# Editing a minibinder against a DUF3168 protein

Target, a DUF3168 domain-containing protein from Stakelama marina: MSASVGQAGAPELRFPVDWETLTPLPYRDPPKITSQMTDFVGREILTGGCSRPTKVNGHRELRVDVAVLLSADAEIRATVPHAVHCPTVEQFTAGLVTTFARNNLKADPGAAAGWYRATVVYVWDN

Starting binder, 81 residues: SDEEAIRRLRALVDRLFDKVSRIARSGRYTKEDIREIRSLLREIRRAGRNSAVRALLRQYQPQLFFVRALLRNRFWFFPYR

Predicted structure:
């Protein structure tokens, strides 16, 4: 209901909670998550009150979903990170997704507008 | 004018994100790239003092935070070999 652009600047976009129905963001070249990005996120988790990464068969993983609003010309208009109770990681991941998406989407003009889901999985070998 | 302030901020941000995005995808950068990124961030901070662009600057914050985090933590995009 609050989807329209606010008049007082950037609206607080209340994203529909149904993350599983979002079309995946169609990267041309999928993002490469470097060890430096993973190390930064790991340090933020350790120093903040963040949710801990999930243990997955000998590794630790943190999945961060980001909803991305595209205009018809494939311009990113907004991002909404799915909460992982770690604002710095949420913001970093939204920025990462936006950075990699720039000039890097498979786009047909008429089909590009709307909300998409981008998922970043950070993996630690310990 | 407010419109000029908005256009200037968009132009600075576009230059910054074009460069950062290219580095992120290629994994390659030069010292000149880093100097330009720092210079653009300073210009964006100065341009962002104008209240007319406050809402727009808020929209850019995740991307700006990402760039600042990489610089502050001395983590670079370059390839591992």
């Amino acid at each position: 209901m609050s989807a329209s652009v606010g008049q007082a600047g950037a609206p607080e976009l209340r994203f529909p909670v149904d993350w599983e129905t979002l079309t995946p963001l169609p990267y041309r070249d999928p993002p490469k998550i470097t060890s430096q990005m993973t190390d930064f996120v790991g340090r933020e988790i350790l120093t903040g009150g963040c949710s801990r990464p999930t243990k997955v068969n000998g590794h630790r993983e943190l999945r961060v979903d980001v909803a991305v609003l595209l205009s018809a010309d494939a311009e990113i208009r907004a991002t909404v990170p799915h909460a992982v109770h770690c604002p710095t990681v949420e913001q970093f991941t939204a920025g990462l997704v936006t950075t990699f998406a720039r000039n890097n989407l498979k786009a047909d003009p008429g089909a590009a507008a709307g909300w998409y889901r981008a998922t970043v999985v950070y993996v630690w070998d310990n | 004018s407010d419109e000029e302030a908005i256009r200037r901020l968009r132009a600075l941000v576009d230059r910054l994100f074009d460069k950062v995005s290219r580095i992120a995808r290629s994994g390659r950068y030069t010292k000149e790239d880093i100097r330009e990124i720092r210079s653009l961030l300073r210009e964006i901070r100065r341009a962002g003092r104008n209240s007319a662009v406050r809402a727009l600057l808020r929209q850019y914050q995740p991307q700006l935070f990402f760039v600042r985090a990489l610089l502050r933590n001395r983590f670079w995009f370059f390839p591992y070999r």

The site includes a hydrophobic patch around target Met37, Phe40, Phe92 and Leu96, and a polar loop around target Arg102. The binder approaches with helix 1, helix 3 and its C-terminal loop. All structures and outcomes here are computed, not measured.

Each design edits the working design, the best so far, and edits carry forward only where stated. Residues not marked as the target's belong to the binder.

## Design 1

Is A24L/A69F predicted to outperform the working design?

Result: No, it is predicted to underperform badly. Leu24 in helix 1 still meets target Phe100, and Phe69 in helix 3 meets target Phe40 and Phe92, as the alanines did. Asn73 loses target Phe40 and Arg43, while Arg10 nears the like-charged target Arg77. Neither edit can be blamed alone.

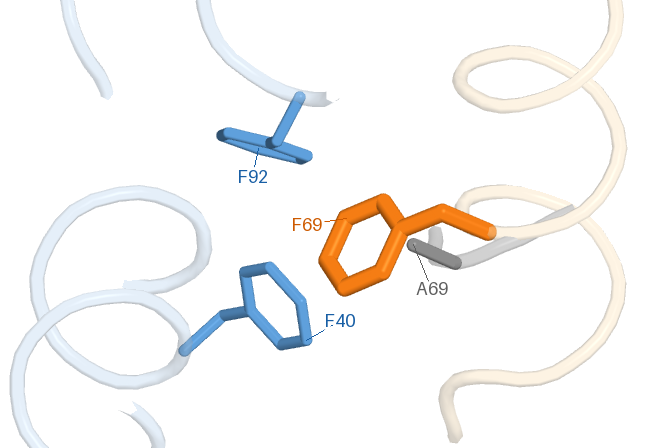
A69F beside target Phe40 and Phe92, with the old side chain gray, the new one orange and target residues blue. Dashes in these pictures mark polar contacts in a single prediction; the text follows the consensus of the predictions, so the two can differ.

## Design 2

Would F66V/A69P leave predicted binding unaffected?

Result: No, it would drop sharply, and no reliable pose emerges. In helix 3, Phe66 lies against target Met37, Phe92, Gly95, Leu96 and Thr99. Valine probably cannot fill that space, and proline at 69 may disrupt the helix.

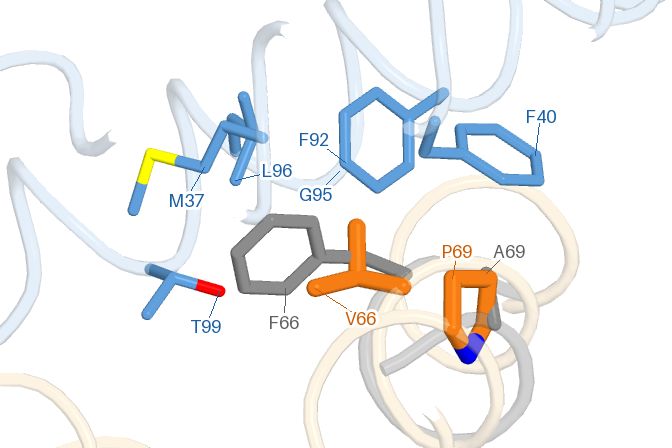
F66V/A69P with target Met37, Phe40, Phe92, Gly95, Leu96 and Thr99.

## Design 3

Is F17W/R25P predicted to bind less well than the working design?

Result: Yes, its predicted binding is much weaker, with the placement uncertain. Phe17 rests on target Arg102, whose backbone accepts a hydrogen bond from Arg25. Tryptophan may be too bulky, while proline cannot donate that bond and may distort helix 1.

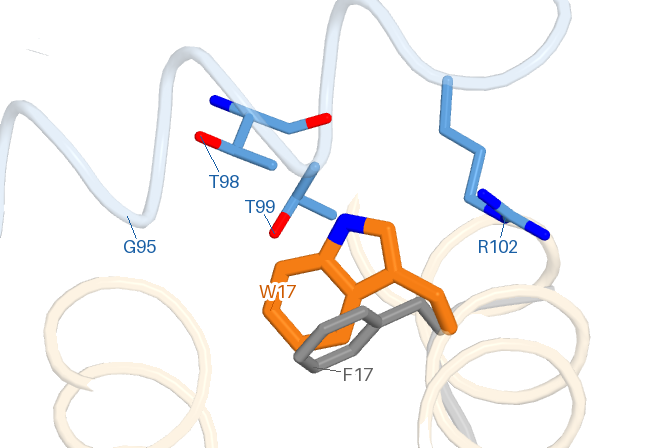
F17W with target Gly95, Thr98, Thr99 and Arg102.

## Design 4

How does P62V/F65D compare with the working design in predicted affinity?

Result: It falls far short. In helix 3, Val62 keeps target Gln91 but loses target Ala94. Phe65 covers target Phe40, Thr88, Gln91 and Phe92, whereas Asp65 only grazes that glutamine, and the pose shifts. A carboxylate probably suits this largely nonpolar surface poorly.

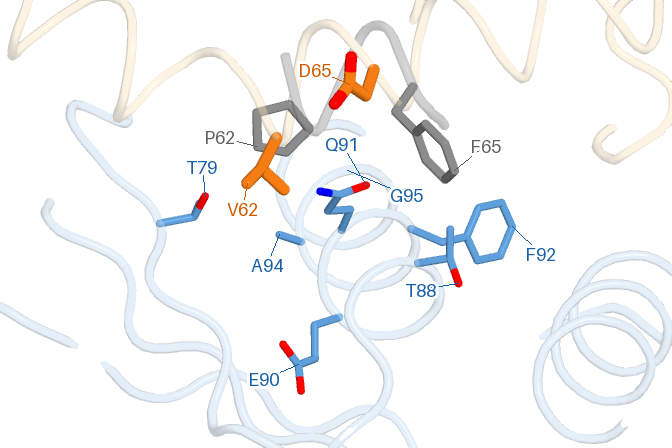
P62V/F65D with target residues including Thr88, Gln91, Phe92 and Ala94.

## Design 5

Is D18R/Q63I predicted to bind better, worse or the same?

Result: Much worse, without a dependable pose. Asp18 in helix 1 forms a salt bridge with target Arg102 and a hydrogen bond with target Asn103, so reversing its charge plausibly causes repulsion. Replacing Gln63, beside target Thr98, with a branched nonpolar residue may also contribute.

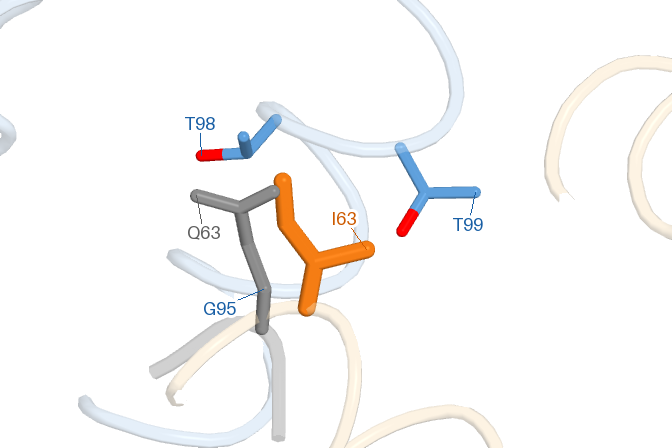
Q63I with target Gly95, Thr98 and Thr99.

## Design 6

Is D18Y/F65N expected to outperform the working design?

Result: No, it is expected to do far worse. Tyr18 leans on target Arg102 but gives up the salt bridge. Asn65 hydrogen-bonds to target Gln91 but leaves target Phe40 and Phe92, and the binder shifts. The new contacts apparently cannot replace the lost charge pairing and aromatic packing.

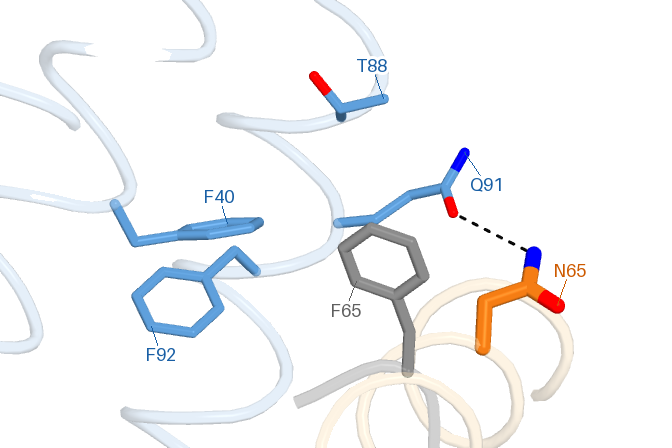
F65N with target Phe40, Thr88, Gln91 and Phe92.

## Design 7

Would R25K/F75G leave modelled binding unchanged?

Result: No, it would fall steeply. Lys25 keeps the positive charge but loses the hydrogen bond to the target Arg102 backbone. In the loop, Gly75 trades the phenylalanine's packing against target Gln36, Phe40 and Arg43 for a backbone hydrogen bond to that glutamine. Either loss could matter.

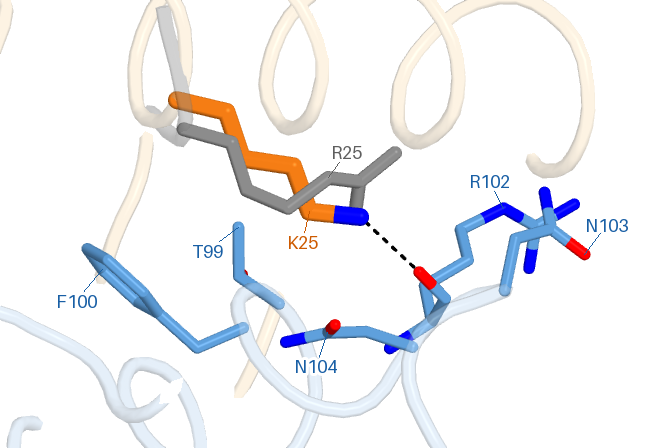
R25K with target Thr99, Phe100, Arg102, Asn103 and Asn104.

## Design 8

Would one expect D14Q/A55Y to bind less well than the working design?

Result: No, comparable binding is expected, and the edits are not kept. In helix 1, Gln14 replaces a salt bridge to target Arg102 with a backbone hydrogen bond. Position 55 in helix 3, previously without a steady partner, reaches target Gln7 as the pose shifts. The bridge may be dispensable, or the tyrosine may compensate.

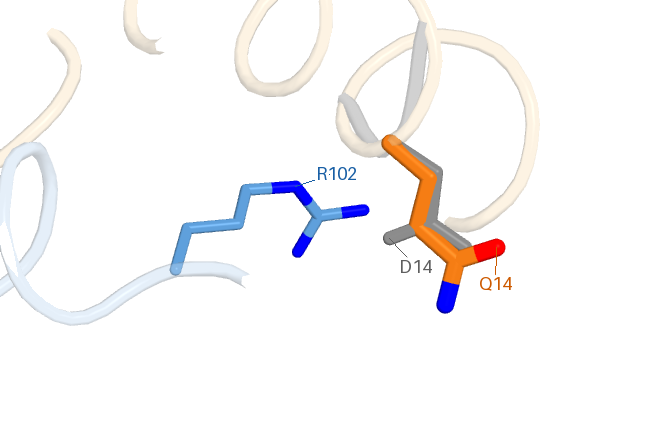
D14Q with target Arg102.

## Design 9

How does the predicted affinity of Q63N/A69F compare with the working design's?

Result: It is higher, and this becomes the working design. The shorter Asn63 adds a hydrogen bond to its contact with target Thr98, while Phe69 offers target Phe40 and Phe92 more nonpolar surface than alanine. The pose shifts, costing Arg25 its bond to target Arg102 and bringing Arg10 and Asp14 near like charges, target Arg77 and Glu75. A69F also appears in unsuccessful design 1, so its value may depend on its partner edit.

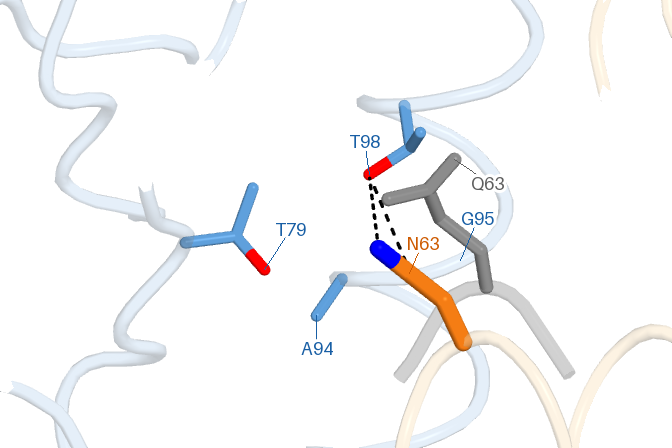
Q63N with target Thr79, Ala94, Gly95 and Thr98.

## Design 10

Does S21E/P62R come out better, worse or the same in predicted binding?

Result: Far worse, and the binder cannot be placed reliably. Ser21 in helix 1 sits against target Arg102, while Pro62 now has no steady partner. Glutamate might seem a match for arginine, but there may be no room for it. This pair alone cannot settle the cause.

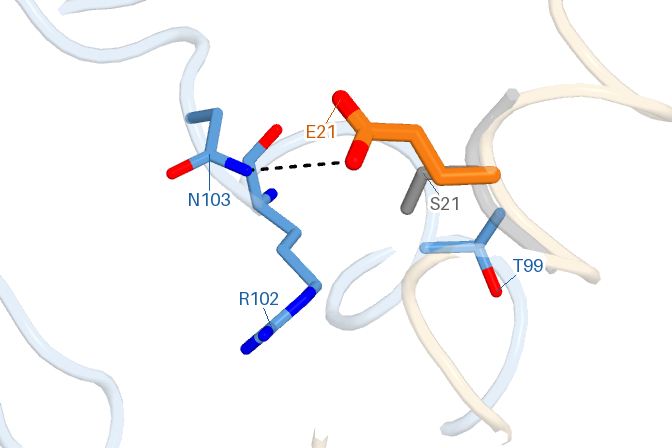
S21E with target Thr99, Arg102 and Asn103.

## Design 11

Is F17L/A24L predicted to beat the working design?

Result: No, predicted performance is on par, so neither edit is kept. Leu17 retains target Arg102 but loses target Thr98 and Thr99, while Leu24 reaches target Phe100. In the shifted pose, Ser21 and Arg25 bond to the target Arg102 backbone and the like-charge pairs separate. Gains and losses seem to balance.

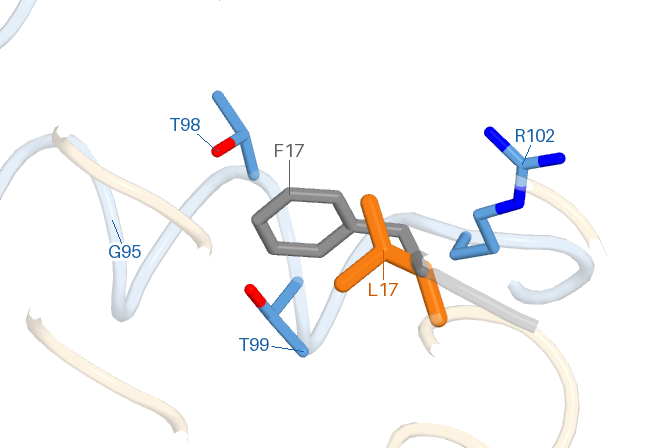
F17L with target Gly95, Thr98, Thr99 and Arg102.

## Design 12

Would N73R/F78S leave predicted binding unaffected?

Result: No, it would drop a long way. Asn73 in helix 3 has no steady partner, and arginine only brushes target Gln36 and Phe40. Loop residue Phe78 nestles against target Met37 and Leu96, contacts that serine loses as the pose shifts. That lost hydrophobic cover is the likelier cause.

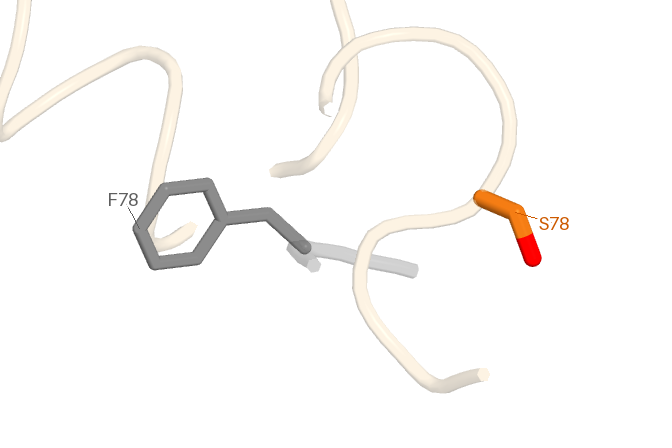
F78S, with the old binder laid onto the new pose and no target residue close enough to draw.

## Design 13

Is S21E/R74G expected to bind less well than the working design?

Result: Yes, its predicted binding is far weaker. Glu21 still touches target Arg102 but forms no salt bridge, and Asp14 loses its own bridge to that residue. Position 74 has no steady target contact either way. Glutamate may disturb the arginine's surroundings, though glycine could also loosen the loop.

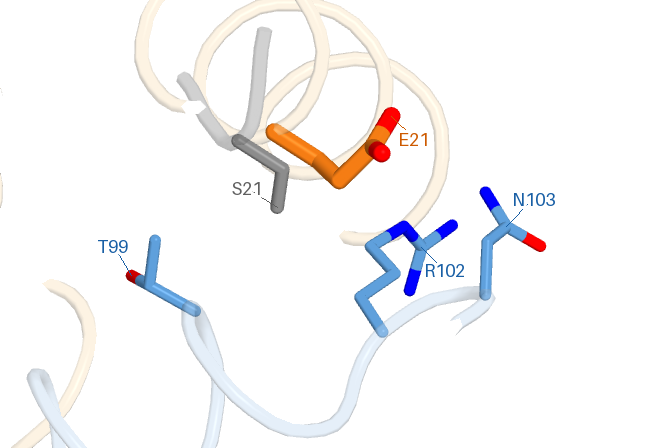
S21E with target Thr99, Arg102 and Asn103.

## Design 14

How does Q59R/F66M compare with the working design in computed affinity?

Result: It falls well behind, with no trustworthy pose. Gln59 in helix 3 skims target Arg77, where another arginine could be repelled. Methionine at 66 is hydrophobic but may not reproduce the flat ring's fit against target Phe92, Gly95 and Leu96.

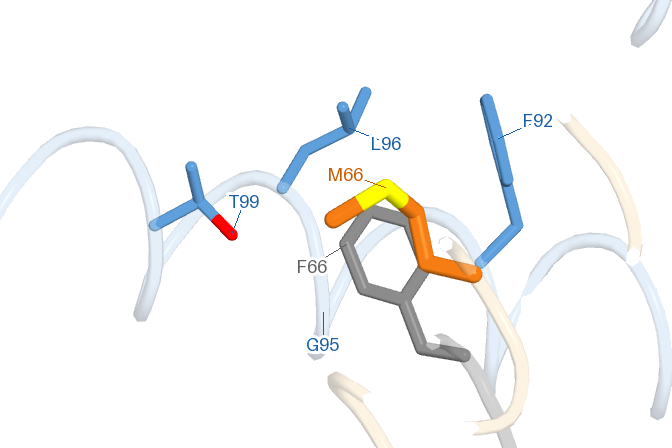
F66M with target Phe92, Gly95, Leu96 and Thr99.

## Design 15

Is S21A/F66D modelled as a better, worse or equal binder?

Result: Much worse, and no convincing pose is found. Alanine removes the Ser21 hydroxyl beside target Arg102. Aspartate swaps the Phe66 ring for a charge facing target Phe92 and Leu96, probably the heavier cost, although the edits are not separated.

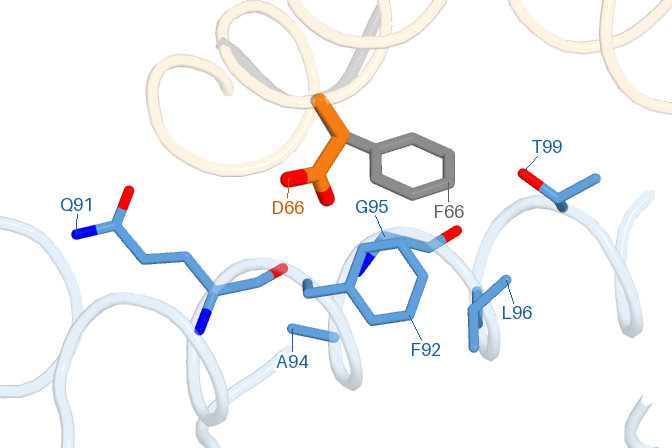
F66D laid onto the earlier design's pose, with target residues including Phe92, Gly95 and Leu96.

## Design 16

Is D14S/F77L expected to outperform the working design?

Result: No, it is expected to underperform by a wide margin. Ser14 hydrogen-bonds to target Arg102 in place of the salt bridge. Loop residue Phe77 contacts target Gln36, Met37, Phe40 and Phe92 and makes a backbone hydrogen bond to target Thr34, whereas leucine just grazes the glutamine. Since design 8 tolerates losing the bridge, the missing ring is the stronger suspect.

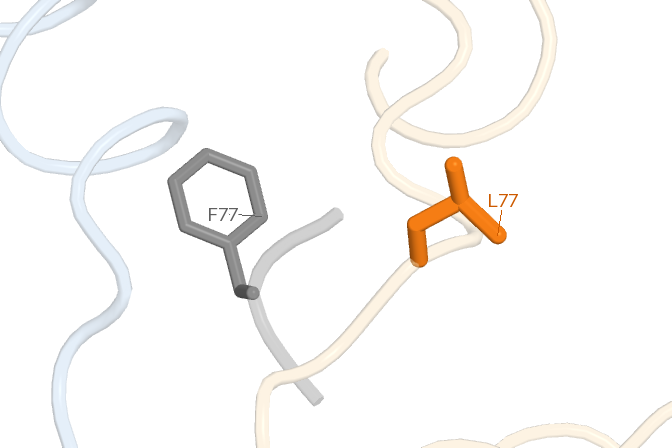
F77L, with the old binder laid onto the new pose and no target residue near enough to draw.

## Design 17

Would P62R/N73R leave predicted binding unchanged?

Result: No, it would rise, and both edits join the working design. Neither old residue has a steady partner. Arg62 reaches a target strand, hydrogen-bonding to the backbone and side chain of target Thr79, while Arg73 only skims target Phe40. Ser21 and Arg25 bond to the target Arg102 backbone, Phe78 gains target Phe100, and the like-charge pairs separate. Each edit also appears in a poorer design, which points to S21E and F78S as the likely liabilities in designs 10 and 12.

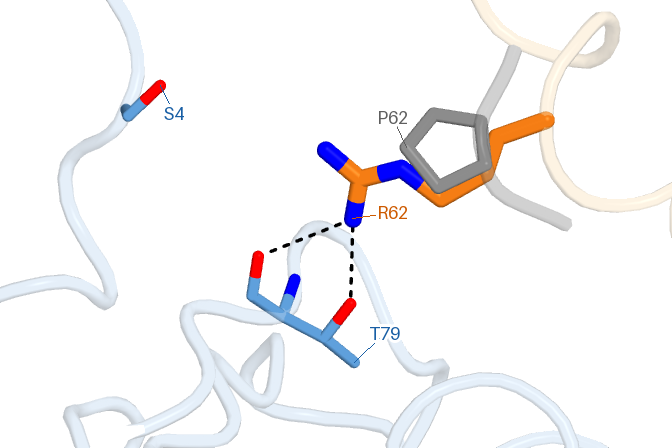
P62R with target Ser4 and Thr79.

## Design 18

Would one expect S21E/R81Q to bind less well?

Result: Yes, its predicted binding is much weaker, with the pose unresolved. Ser21 now hydrogen-bonds to the backbone of target Thr99 and Arg102, while the terminal Arg81 has no steady partner. Glutamate is longer and lacks serine's hydroxyl donor, a plausible reason it fares poorly with every partner edit.

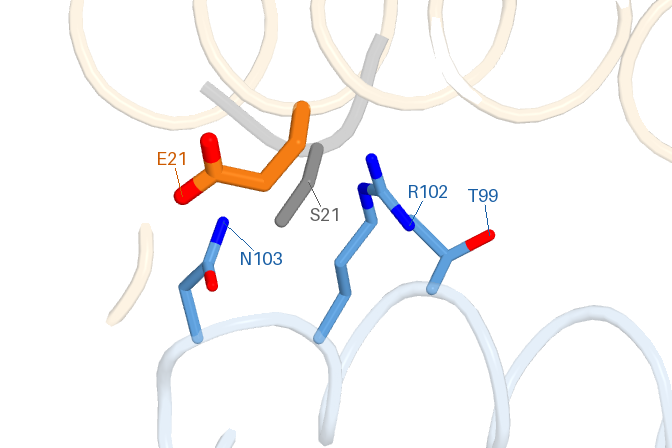
S21E with target Thr99, Arg102 and Asn103.

## Design 19

How does D14W/A24M compare with the working design in predicted affinity?

Result: It falls far short and has no reliable placement. Tryptophan removes the Asp14 salt bridge to target Arg102 and adds bulk, while methionine enlarges a residue lightly touching target Thr99 and Phe100. Crowding is possible, but the contacts do not establish the cause.

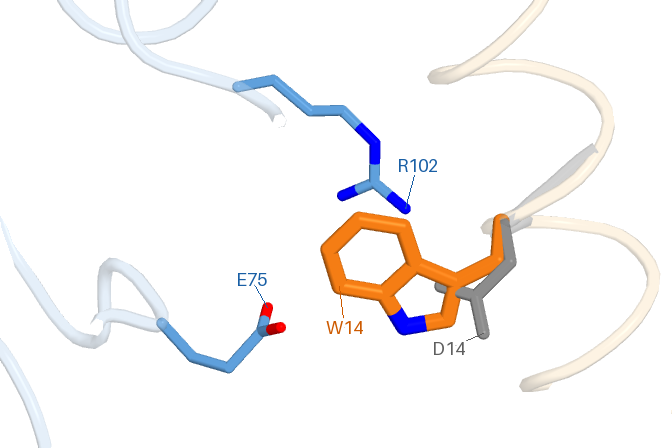
D14W laid onto the earlier design's pose, with target Glu75 and Arg102.

## The overall best

Design 17, carrying P62R/Q63N/A69F/N73R, is predicted to bind far better than the start, with a confidently modelled interface.

Final binder: SDEEAIRRLRALVDRLFDKVSRIARSGRYTKEDIREIRSLLREIRRAGRNSAVRALLRQYQRNLFFVRFLLRRRFWFFPYR

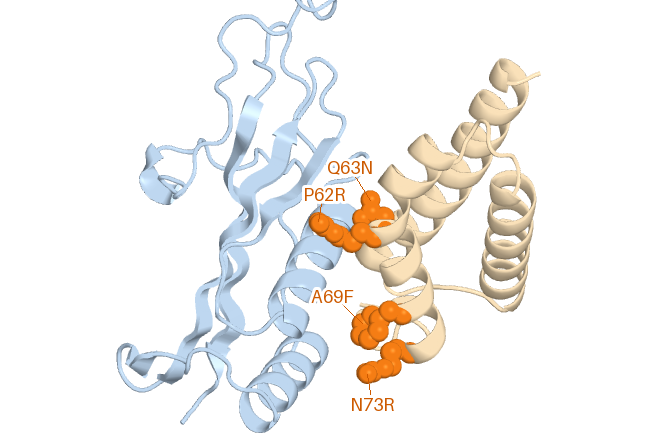
The final complex, with the target pale blue, the binder pale orange and side chains that differ from the start as orange spheres.

## What this target wants

The predictions favor aromatic cover over the hydrophobic patch: Phe66 and Phe69 from helix 3, and Phe77 and Phe78 from the loop, against target Met37, Phe40, Phe92, Leu96 and Phe100. Trp76 and Pro79 border this patch at target Gln36.

Around target Arg102, they favor acidic Asp18, a small hydrogen-bond donor at 21, Arg25 reaching the target backbone, and a medium-sized hydrophobic residue at 17. Asp14 adds a salt bridge, though glutamine is tolerated alongside A55Y. The improved designs also bring Asn63 near target Thr98 and Arg62 to target Thr79.

The predictions argue against replacing phenylalanine at 65, 66, 75, 77 or 78 with smaller or polar residues, and against glutamate at 21, loss of the acid at 18, tryptophan at 14 or 17, and proline at 25 or 69. Because every design pairs its edits, these preferences remain inferences.